# Interface substitutions in a nanobody directed at a VapC45 PIN-like domain

The binder covered a surface of the VapC45 PIN-like domain-containing protein from Sphaerotilaceae where strands, short helical stretches and a loop meet. A hydrophobic patch lay at its centre, with charged side chains along one edge. All structures and binding outcomes described here were computed from modelled interfaces, and none was measured.

Target sequence: MKVMFDNNLSETIARAISVLSEEKDLAERVVHLQEVFPAHMADTAWMDGLGAQGSCWVVITRDQLSKRAGEERKAIRRNGLIAYVLDNQWASQTFWPMASRLVDWWPLIVQHARTARAGVYRVPWKMGTARQLTSC

Starting nanobody sequence: QVQLQESGGGLVQPGGSLRLSCAASGTTILSDMMGWYRQAPGKERELVASILGTDITSYAESVEGRFTISRDNVKNTLYLQMNSLKPEDTAMYYCRDILRDSWGQGTQVTVSS

Here is the predicted structure of the unmutated complex.
């Protein structure tokens, strides 16, 4: 599987996850949106670009994808994408706690993505004992 | 490992044109996600253009309308056509296979009057 980190996430964190994922054979490739698309490109446009590749793409974002009547959620589903939304509690975190928690979640995200249907899933800040990823 | 080799750089006057080429060594096929990047002295490397497959292209705002990224799947070669060159386009230009995270060694483009 291939993974795209949205612009609202650190390119440095995406690079670190990429190295860890490759070392543990979790994800084939992790890229950050700024490496591929200019910042002014609309989200639905680059999502359509990913869908046209015919590959399974996973998207990681802090955008709740709730604005504009769910246009991004529709683009995710029509393009066969699997999106993981870091819930609102992630927004109050500084760099190092966010990086650490994302590393803790990462194997679970990849495992879930292997069998998930196209759609949008929430990643809670708190891992809890259940450590579940739910459709939202 | 994929080795990428850029060519076509050089010295050109403002308003001139250059075409950069990027080829993979051996039998390796360029991936479906390729890009051109540039780095001017003292600046961070920046995205110039990207291509997904053969027809989904993106450009940095500073080069849009002047530069064209393309690929030839028969020749397994990535191109960057650079027209209406300006002094601020002076940089080392790098080809990247984004999916493989493979970089070329770069080719220098110098635009000076």
């Amino acid at each position: 599987m291939k993974v795209m980190f949205d612009n609202n996430l650190s390119e440095t964190i995406a690079r670190a996850i990429s190295v860890l994922s490759e070392e543990k054979d979790l994800a084939e490739r992790v890229v950050h949106l700024q490496e591929v698309f200019p910042a002014h490109m609309a989200d639905t446009a680059w999502m359509d670009g990913l869908g046209a590749q015919g590959s399974c793409w996973v998207v990681i974002t802090r955008d709740q994808l709730s604005k504009r009547a769910g246009e991004e959620r529709k683009a995710i589903r029509r393009n066969g994408l699997i999106a993981y939304v870091l819930d609102n509690q992630w927004a109050s975190q500084t760099f190092w706690p966010m990086a650490s928690r994302l590393v803790d979640w990462w194997p679970l995200i990849v495992q879930h993505a292997r069998t998930a249907r196209a759609g949008v899933y929430r990643v809670p800040w708190k891992m809890g004992t259940a450590r579940q990823l739910t459709s939202c | 490992q994929v080795q990428l080799q850029e060519s076509g750089g050089g010295l050109v006057q403002p308003g001139g044109s250059l075409r950069l080429s990027c080829a993979a060594s051996g039998t390796t096929i360029l991936s479906d996600m390729m890009g051109w990047y540039r780095q001017a002295p003292g600046k961070e490397r920046e995205l110039v253009a990207s291509i997904l497959g053969t027809d989904i292209t993106s450009y940095a705002e500073s080069v849009e309308g002047r530069f064209t990224i393309s690929r030839d799947n028969v020749k397994n070669t990535l191109y960057l056509q650079m027209n209406s060159l300006k002094p601020e386009d002076t940089a080392m230009y790098y080809c990247r296979d984004i999916l493989r995270d493979s970089w070329g060694q770069g080719t220098q483009v110098t635009v000076s009057s």

Residues are numbered sequentially along each chain, without an antibody numbering scheme. In the starting model, binder M33, L47, L52 and I98 rested on the patch formed by target V36, F37 and W57. Binder Y37 and S50 hydrogen-bonded to the backbone of target E35 and V36, respectively, while CDR3 met the charged edge at target K2, R29 and E35.

A script chose the substitutions, all in the binder. Each variant was built on and compared with the best design so far, called the template.

## The flanks of the hydrophobic patch

With I98M, in CDR3, predicted engagement with the target fell sharply. Binder I98 had leaned on target V36 while its backbone hydrogen-bonded to target R29. The variant could not be placed reliably on the target. A compact, branched side chain may brace this loop better than a longer, more flexible methionine. The template was kept.

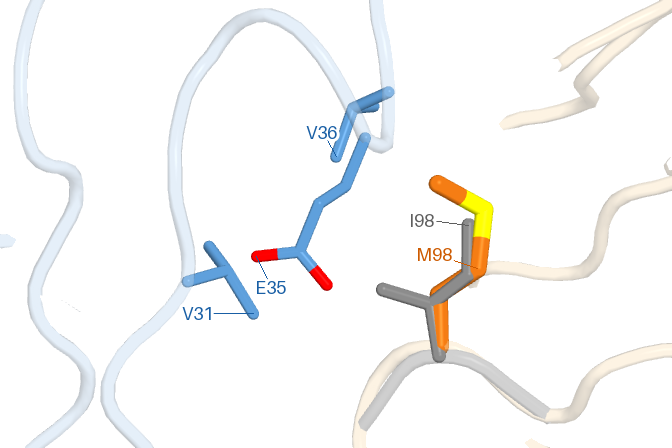
I98M is laid onto the earlier design's pose near target V31, E35 and V36, with the old side chain gray, the new one orange and target residues blue. In every panel, a dashed line is a polar contact in that particular model; the text follows the consensus of the predictions, so the two can differ.

Benchmarked against the template, the CDR2 variant L52F ranked about equally for predicted binding. Leucine had touched target F37, G49 and Q53. Phenylalanine kept these contacts and reached target L50, but binder I56 lost its contact with target G49. The gain and loss may have cancelled, and the substitution was not retained.

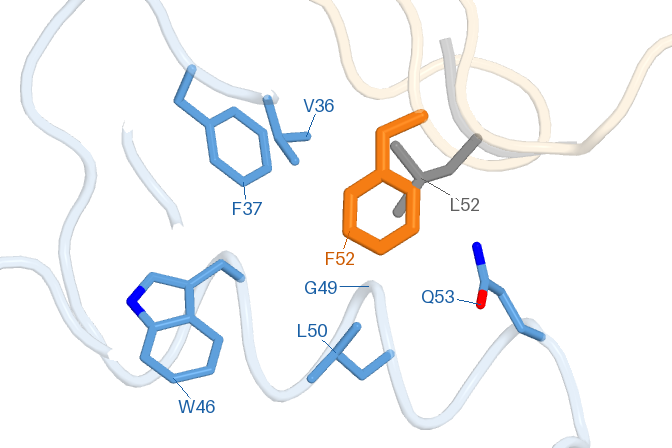
L52F is shown with target F37, G49, L50 and Q53.

In the model, I56N, also in CDR2, appeared to leave the binder better at binding the target. Isoleucine had rested against target G49, which asparagine only grazed. The contacts did not explain the gain, although a polar side chain may suit a partly exposed position. This variant became the template.

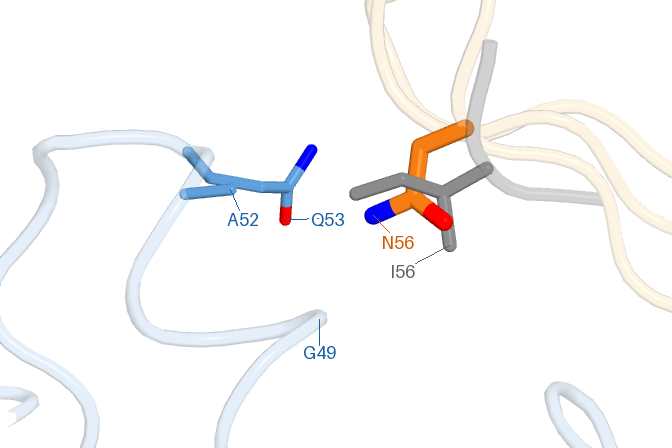
I56N is shown beside target G49, A52 and Q53.

L52F, now made alongside N56, was a large regression in predicted binding. In this template, leucine contacted target F37 and Q53, whereas the phenylalanine variant had no dependable placement. The same ring had been tolerated alongside I56, suggesting that its fit depended on the rest of CDR2. Leucine stayed in the template.

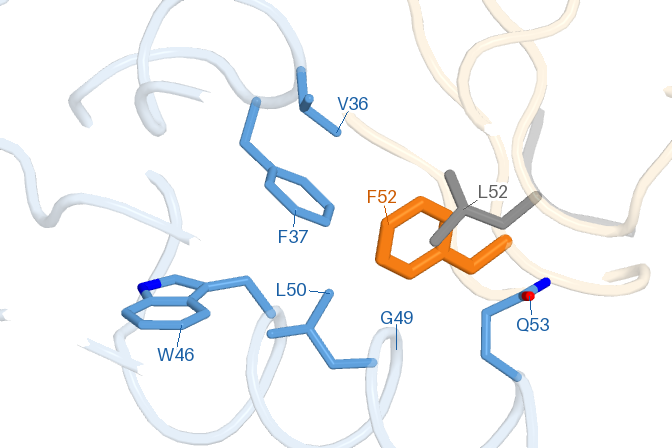
L52F in the N56 background is shown with target F37, G49, L50 and Q53.

## The charged edge and the adjoining patch

With R96S, in CDR3, predicted engagement weakened. Binder R96 had formed a salt bridge with target E35, despite lying near the like charge of target R29. Serine made no lasting contact with the target. The salt bridge was probably worth more than any repulsion cost, and arginine was kept.

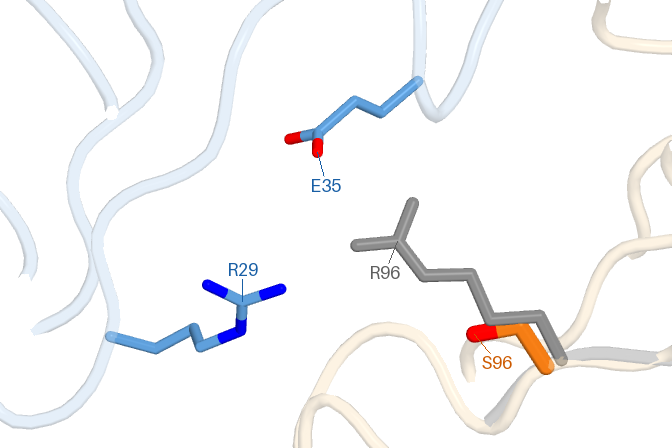
R96S is shown with target R29 and E35.

Compared with the template, R96I ranked far lower for predicted binding. Isoleucine likewise gave up the salt bridge and found no replacement contact. Binder Y37 also lost its hydrogen bond to the target E35 backbone, and binder L52 lost contact with target Q53. This wider disturbance may explain why isoleucine cost more than serine. It was not retained.

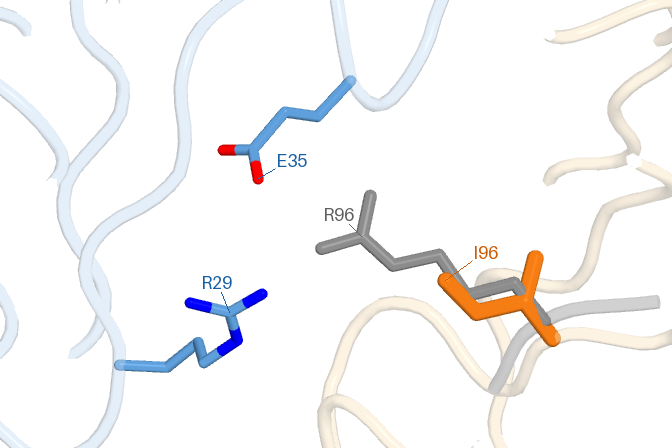
R96I is shown with target R29 and E35.

Together, L52I in CDR2 and D101N in CDR3 appeared to improve binding in the model. Isoleucine kept the contacts with target F37 and Q53 and added target G49, while binder M33 gained contact with target Q53. At position 101, the salt bridge to target R29 became a hydrogen bond, and the side chains stayed in close contact. Snugger packing may have helped, but neither substitution was tested alone. Both entered the template.

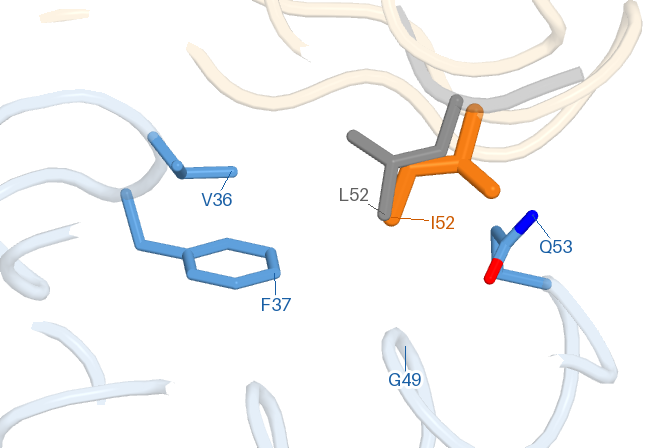
L52I, from the L52I/D101N variant, is shown with target V36, F37, G49 and Q53.

## The surface around target W57

R96D with L99Q, both in CDR3, marked a steep decline in predicted binding. Binder R96 had paired with target E35, and binder L99 had lain against target K2 and W57. No reliable arrangement of the new complex emerged. Aspartate could have repelled E35, and glutamine offered a less hydrophobic partner for the tryptophan, but their effects could not be separated. The pair was discarded.

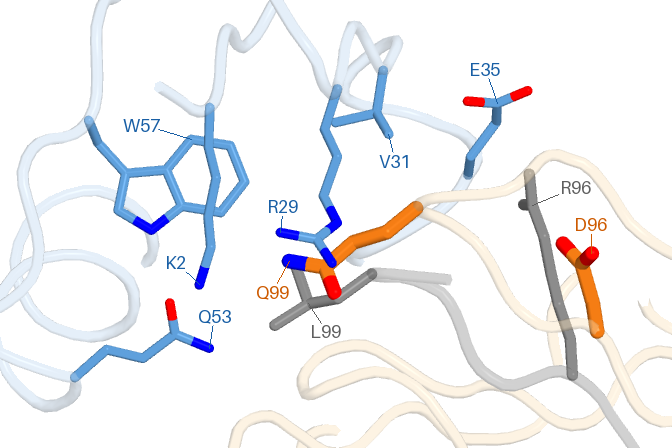
R96D and L99Q are shown with target K2, R29, E35 and W57.

With D32F in CDR1 and L99F in CDR3, predicted engagement dropped greatly. Binder D32 had only brushed target Q53, while L99 had covered target K2 and W57. The position of the variant on the target was uncertain. Either ring could have crowded the interface or reshaped its loop, and the template was unchanged.

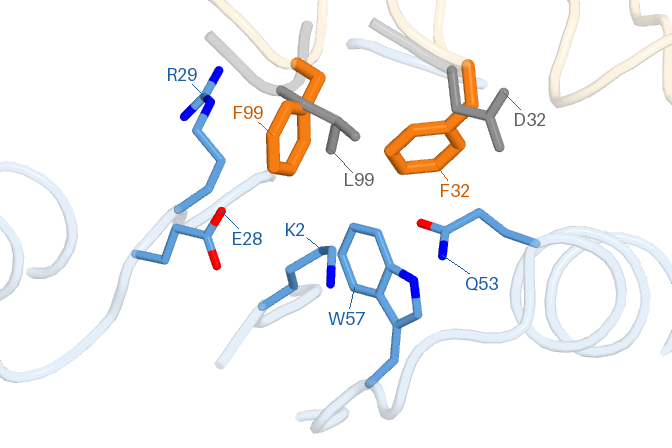
D32F and L99F are shown with target K2, R29, Q53 and W57.

The variant combining M33W in CDR1 with S58L in CDR2 ranked far below the template for predicted binding. Binder M33 had fitted among target V36, Q53 and W57, and binder S58 had touched target P38. The model gave no trustworthy placement for the variant. Tryptophan may have been too large for the methionine's site, though a contribution from S58L could not be excluded. Neither was kept.

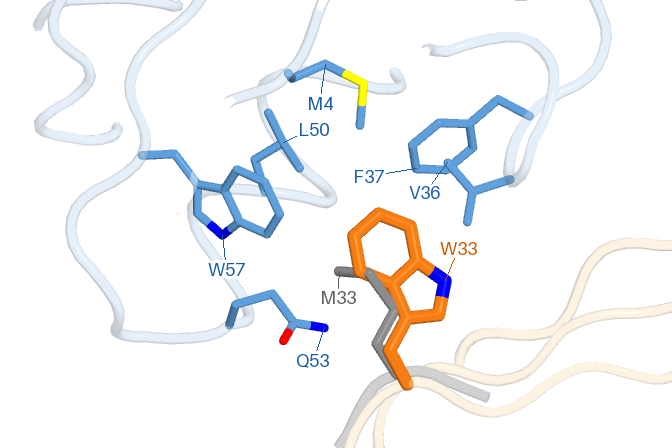
M33W, from the M33W/S58L variant, is shown with target V36, F37, Q53 and W57.

M33S with N101E appeared to leave the binder much worse at binding in the model. Methionine had filled the space by target V36, Q53 and W57, and asparagine had hydrogen-bonded to target R29. This variant also lacked a well-defined position. Serine could have left a cavity, and glutamate may have fitted poorly despite a charge complementary to R29. Neither effect was isolated, and the pair was dropped.

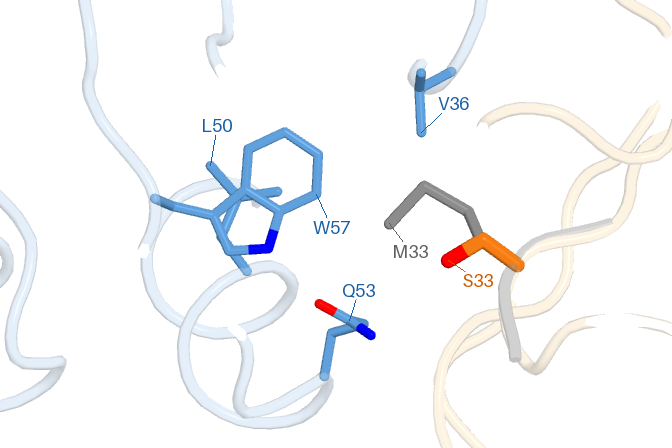
M33S, from the M33S/N101E variant, is laid onto the earlier design's pose near target V36, L50, Q53 and W57.

L99R was a major step back in predicted binding. Leucine had nestled against target K2 and W57, whereas the arginine variant could not be positioned with confidence. A positive charge near target K2 and R29 was plausibly unfavorable. This single substitution showed that position 99 was sensitive in its own right, consistent with the glutamine and phenylalanine pairs. Leucine was kept.

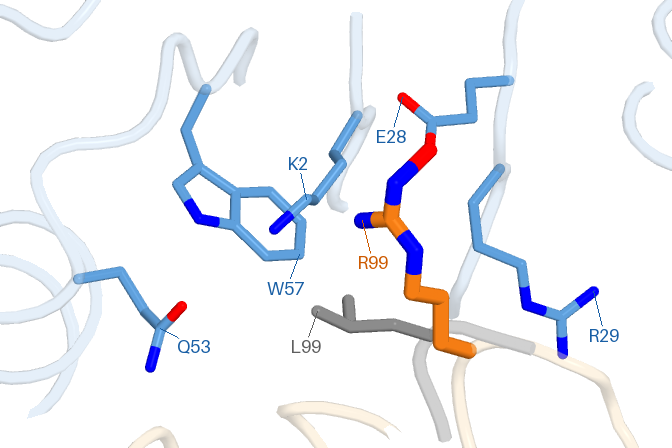
L99R is shown with target K2, E28, R29 and W57.

## The loop around target P38

With S58E, in CDR2, predicted engagement declined severely. Glutamate kept the serine's contact with target P38 and reached target M41, but binder I98 lost contact with target V36. Placing a carboxylate against these nonpolar residues probably cost it water without supplying a charged partner. The substitution was rejected.

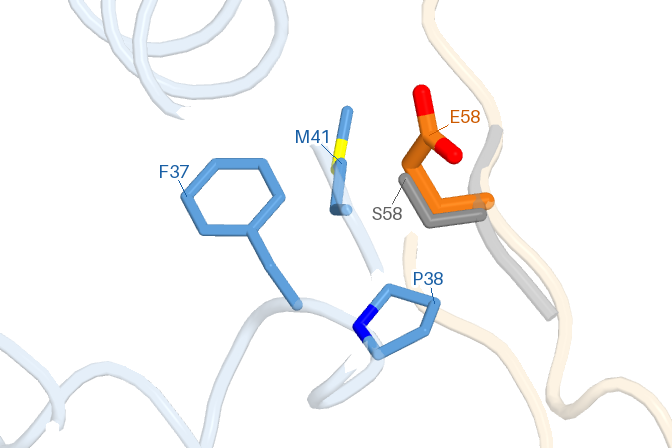
S58E is shown with target F37, P38 and M41.

Set against the template, S58F ranked higher for predicted binding. Where serine had touched only target P38, phenylalanine lay against target F37, P38 and M41. Aromatic rings pack well with proline, methionine and other aromatics. Since glutamate had also reached M41, the benefit probably came from matching the loop's nonpolar character rather than from reach alone. This variant became the template.

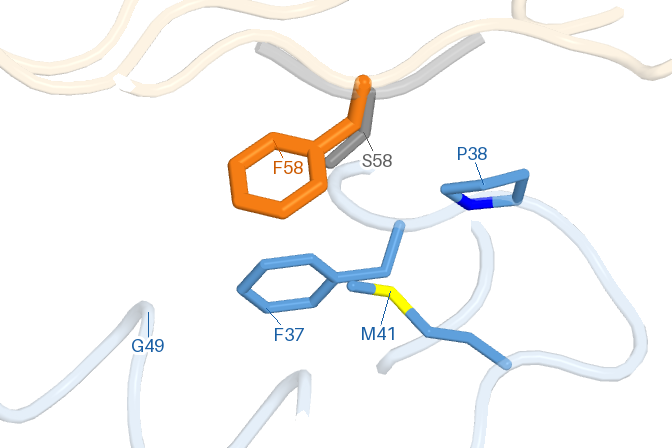
S58F is shown with target F37, P38, M41 and G49.

## The rim of the interface

G53N with T54D, both in CDR2, appeared to make modelled binding neither better nor worse. Neither original residue had held a persistent contact with the target, and D54 made none either. Binder N53 hydrogen-bonded to the backbone of target A52, and binder Y37 gained side-chain packing against target E35. These additions brought no evident advantage, and the template was kept.

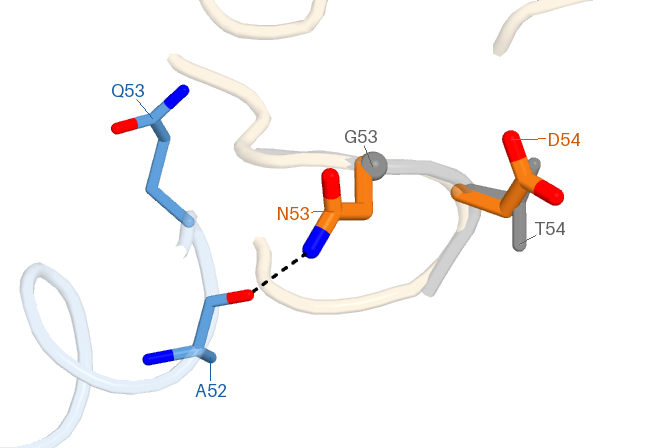
G53N and T54D are shown near target A52 and Q53.

G53N alone represented essentially no change in predicted binding. The hydrogen bond to target A52 and the extra contact between binder Y37 and target E35 both reappeared, so neither required T54D. A hydrogen bond at the rim may simply have replaced one with water. Glycine was retained.

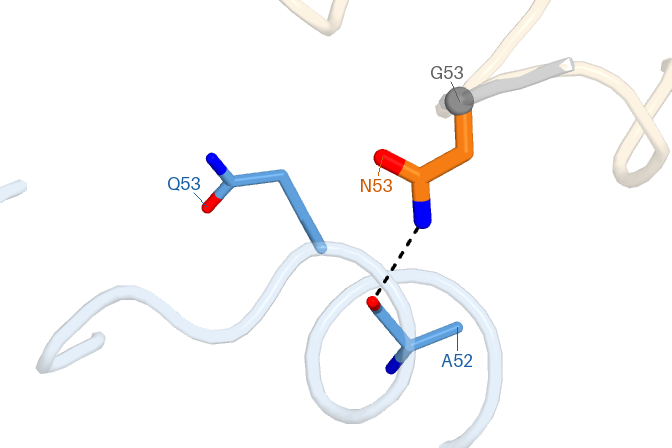
G53N is shown near target A52 and Q53.

With I29L, in CDR1, predicted engagement remained about steady. Neither isoleucine nor leucine made sustained contact with the target, as fitted a conservative exchange away from the interface. It was not carried forward.

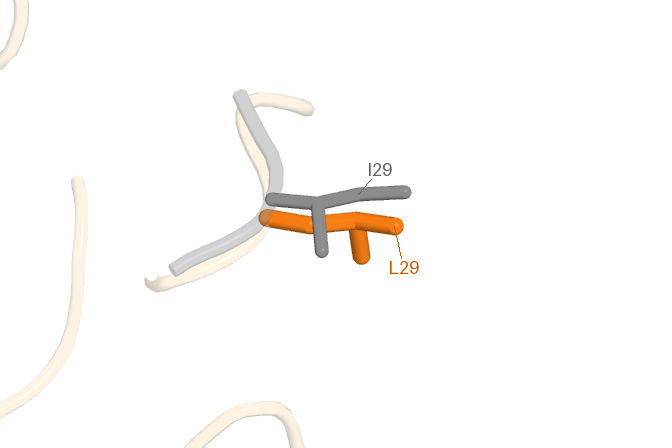
I29L is shown with no target residue close enough to be drawn.

## The resulting design and the target's preferences

The best design overall was the S58F variant, which also carried L52I, I56N and D101N. Its predicted binding was far better than that of the starting nanobody, and its interface was modelled with confidence.

Final nanobody sequence: QVQLQESGGGLVQPGGSLRLSCAASGTTILSDMMGWYRQAPGKERELVASIIGTDNTFYAESVEGRFTISRDNVKNTLYLQMNSLKPEDTAMYYCRDILRNSWGQGTQVTVSS

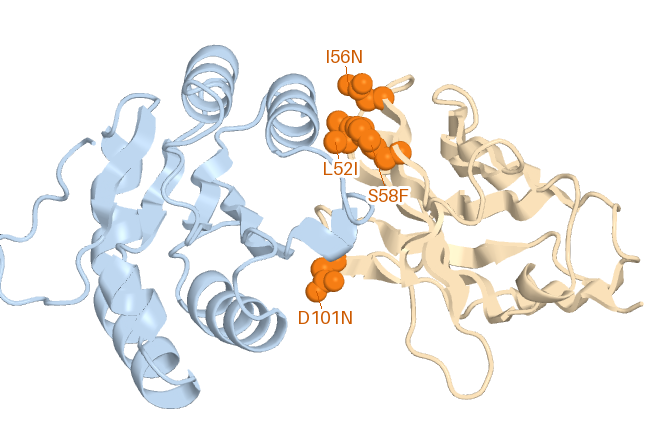
The whole final complex is shown with the target pale blue, the binder pale orange and the side chains that differ from the start as orange spheres.

The predictions favored closely fitted hydrophobic side chains over target V36, F37 and W57. These were isoleucine at binder position 98, leucine at 99 and methionine at 33, although position 33 was varied only in pairs. An aromatic ring at 58 suited the target's F37, P38 and M41 loop, and asparagine was preferred to isoleucine at 56.

At the charged edge, the predictions favored arginine at binder position 96, paired with target E35. Isoleucine at 52 and asparagine at 101, the latter facing target R29, were supported only as a combination. Binder Y37, L47 and S50 also contributed to the modelled interface but were never varied.

The predictions argued against removing R96, placing methionine at 98, or introducing glutamate at 58 or arginine at 99. They also disfavored phenylalanine at 52 alongside N56, as well as the pairs that made position 33 much larger or smaller. Added contacts counted for little at the rim, and appeared to help where the side chain matched the shape and polarity of the surface beneath it.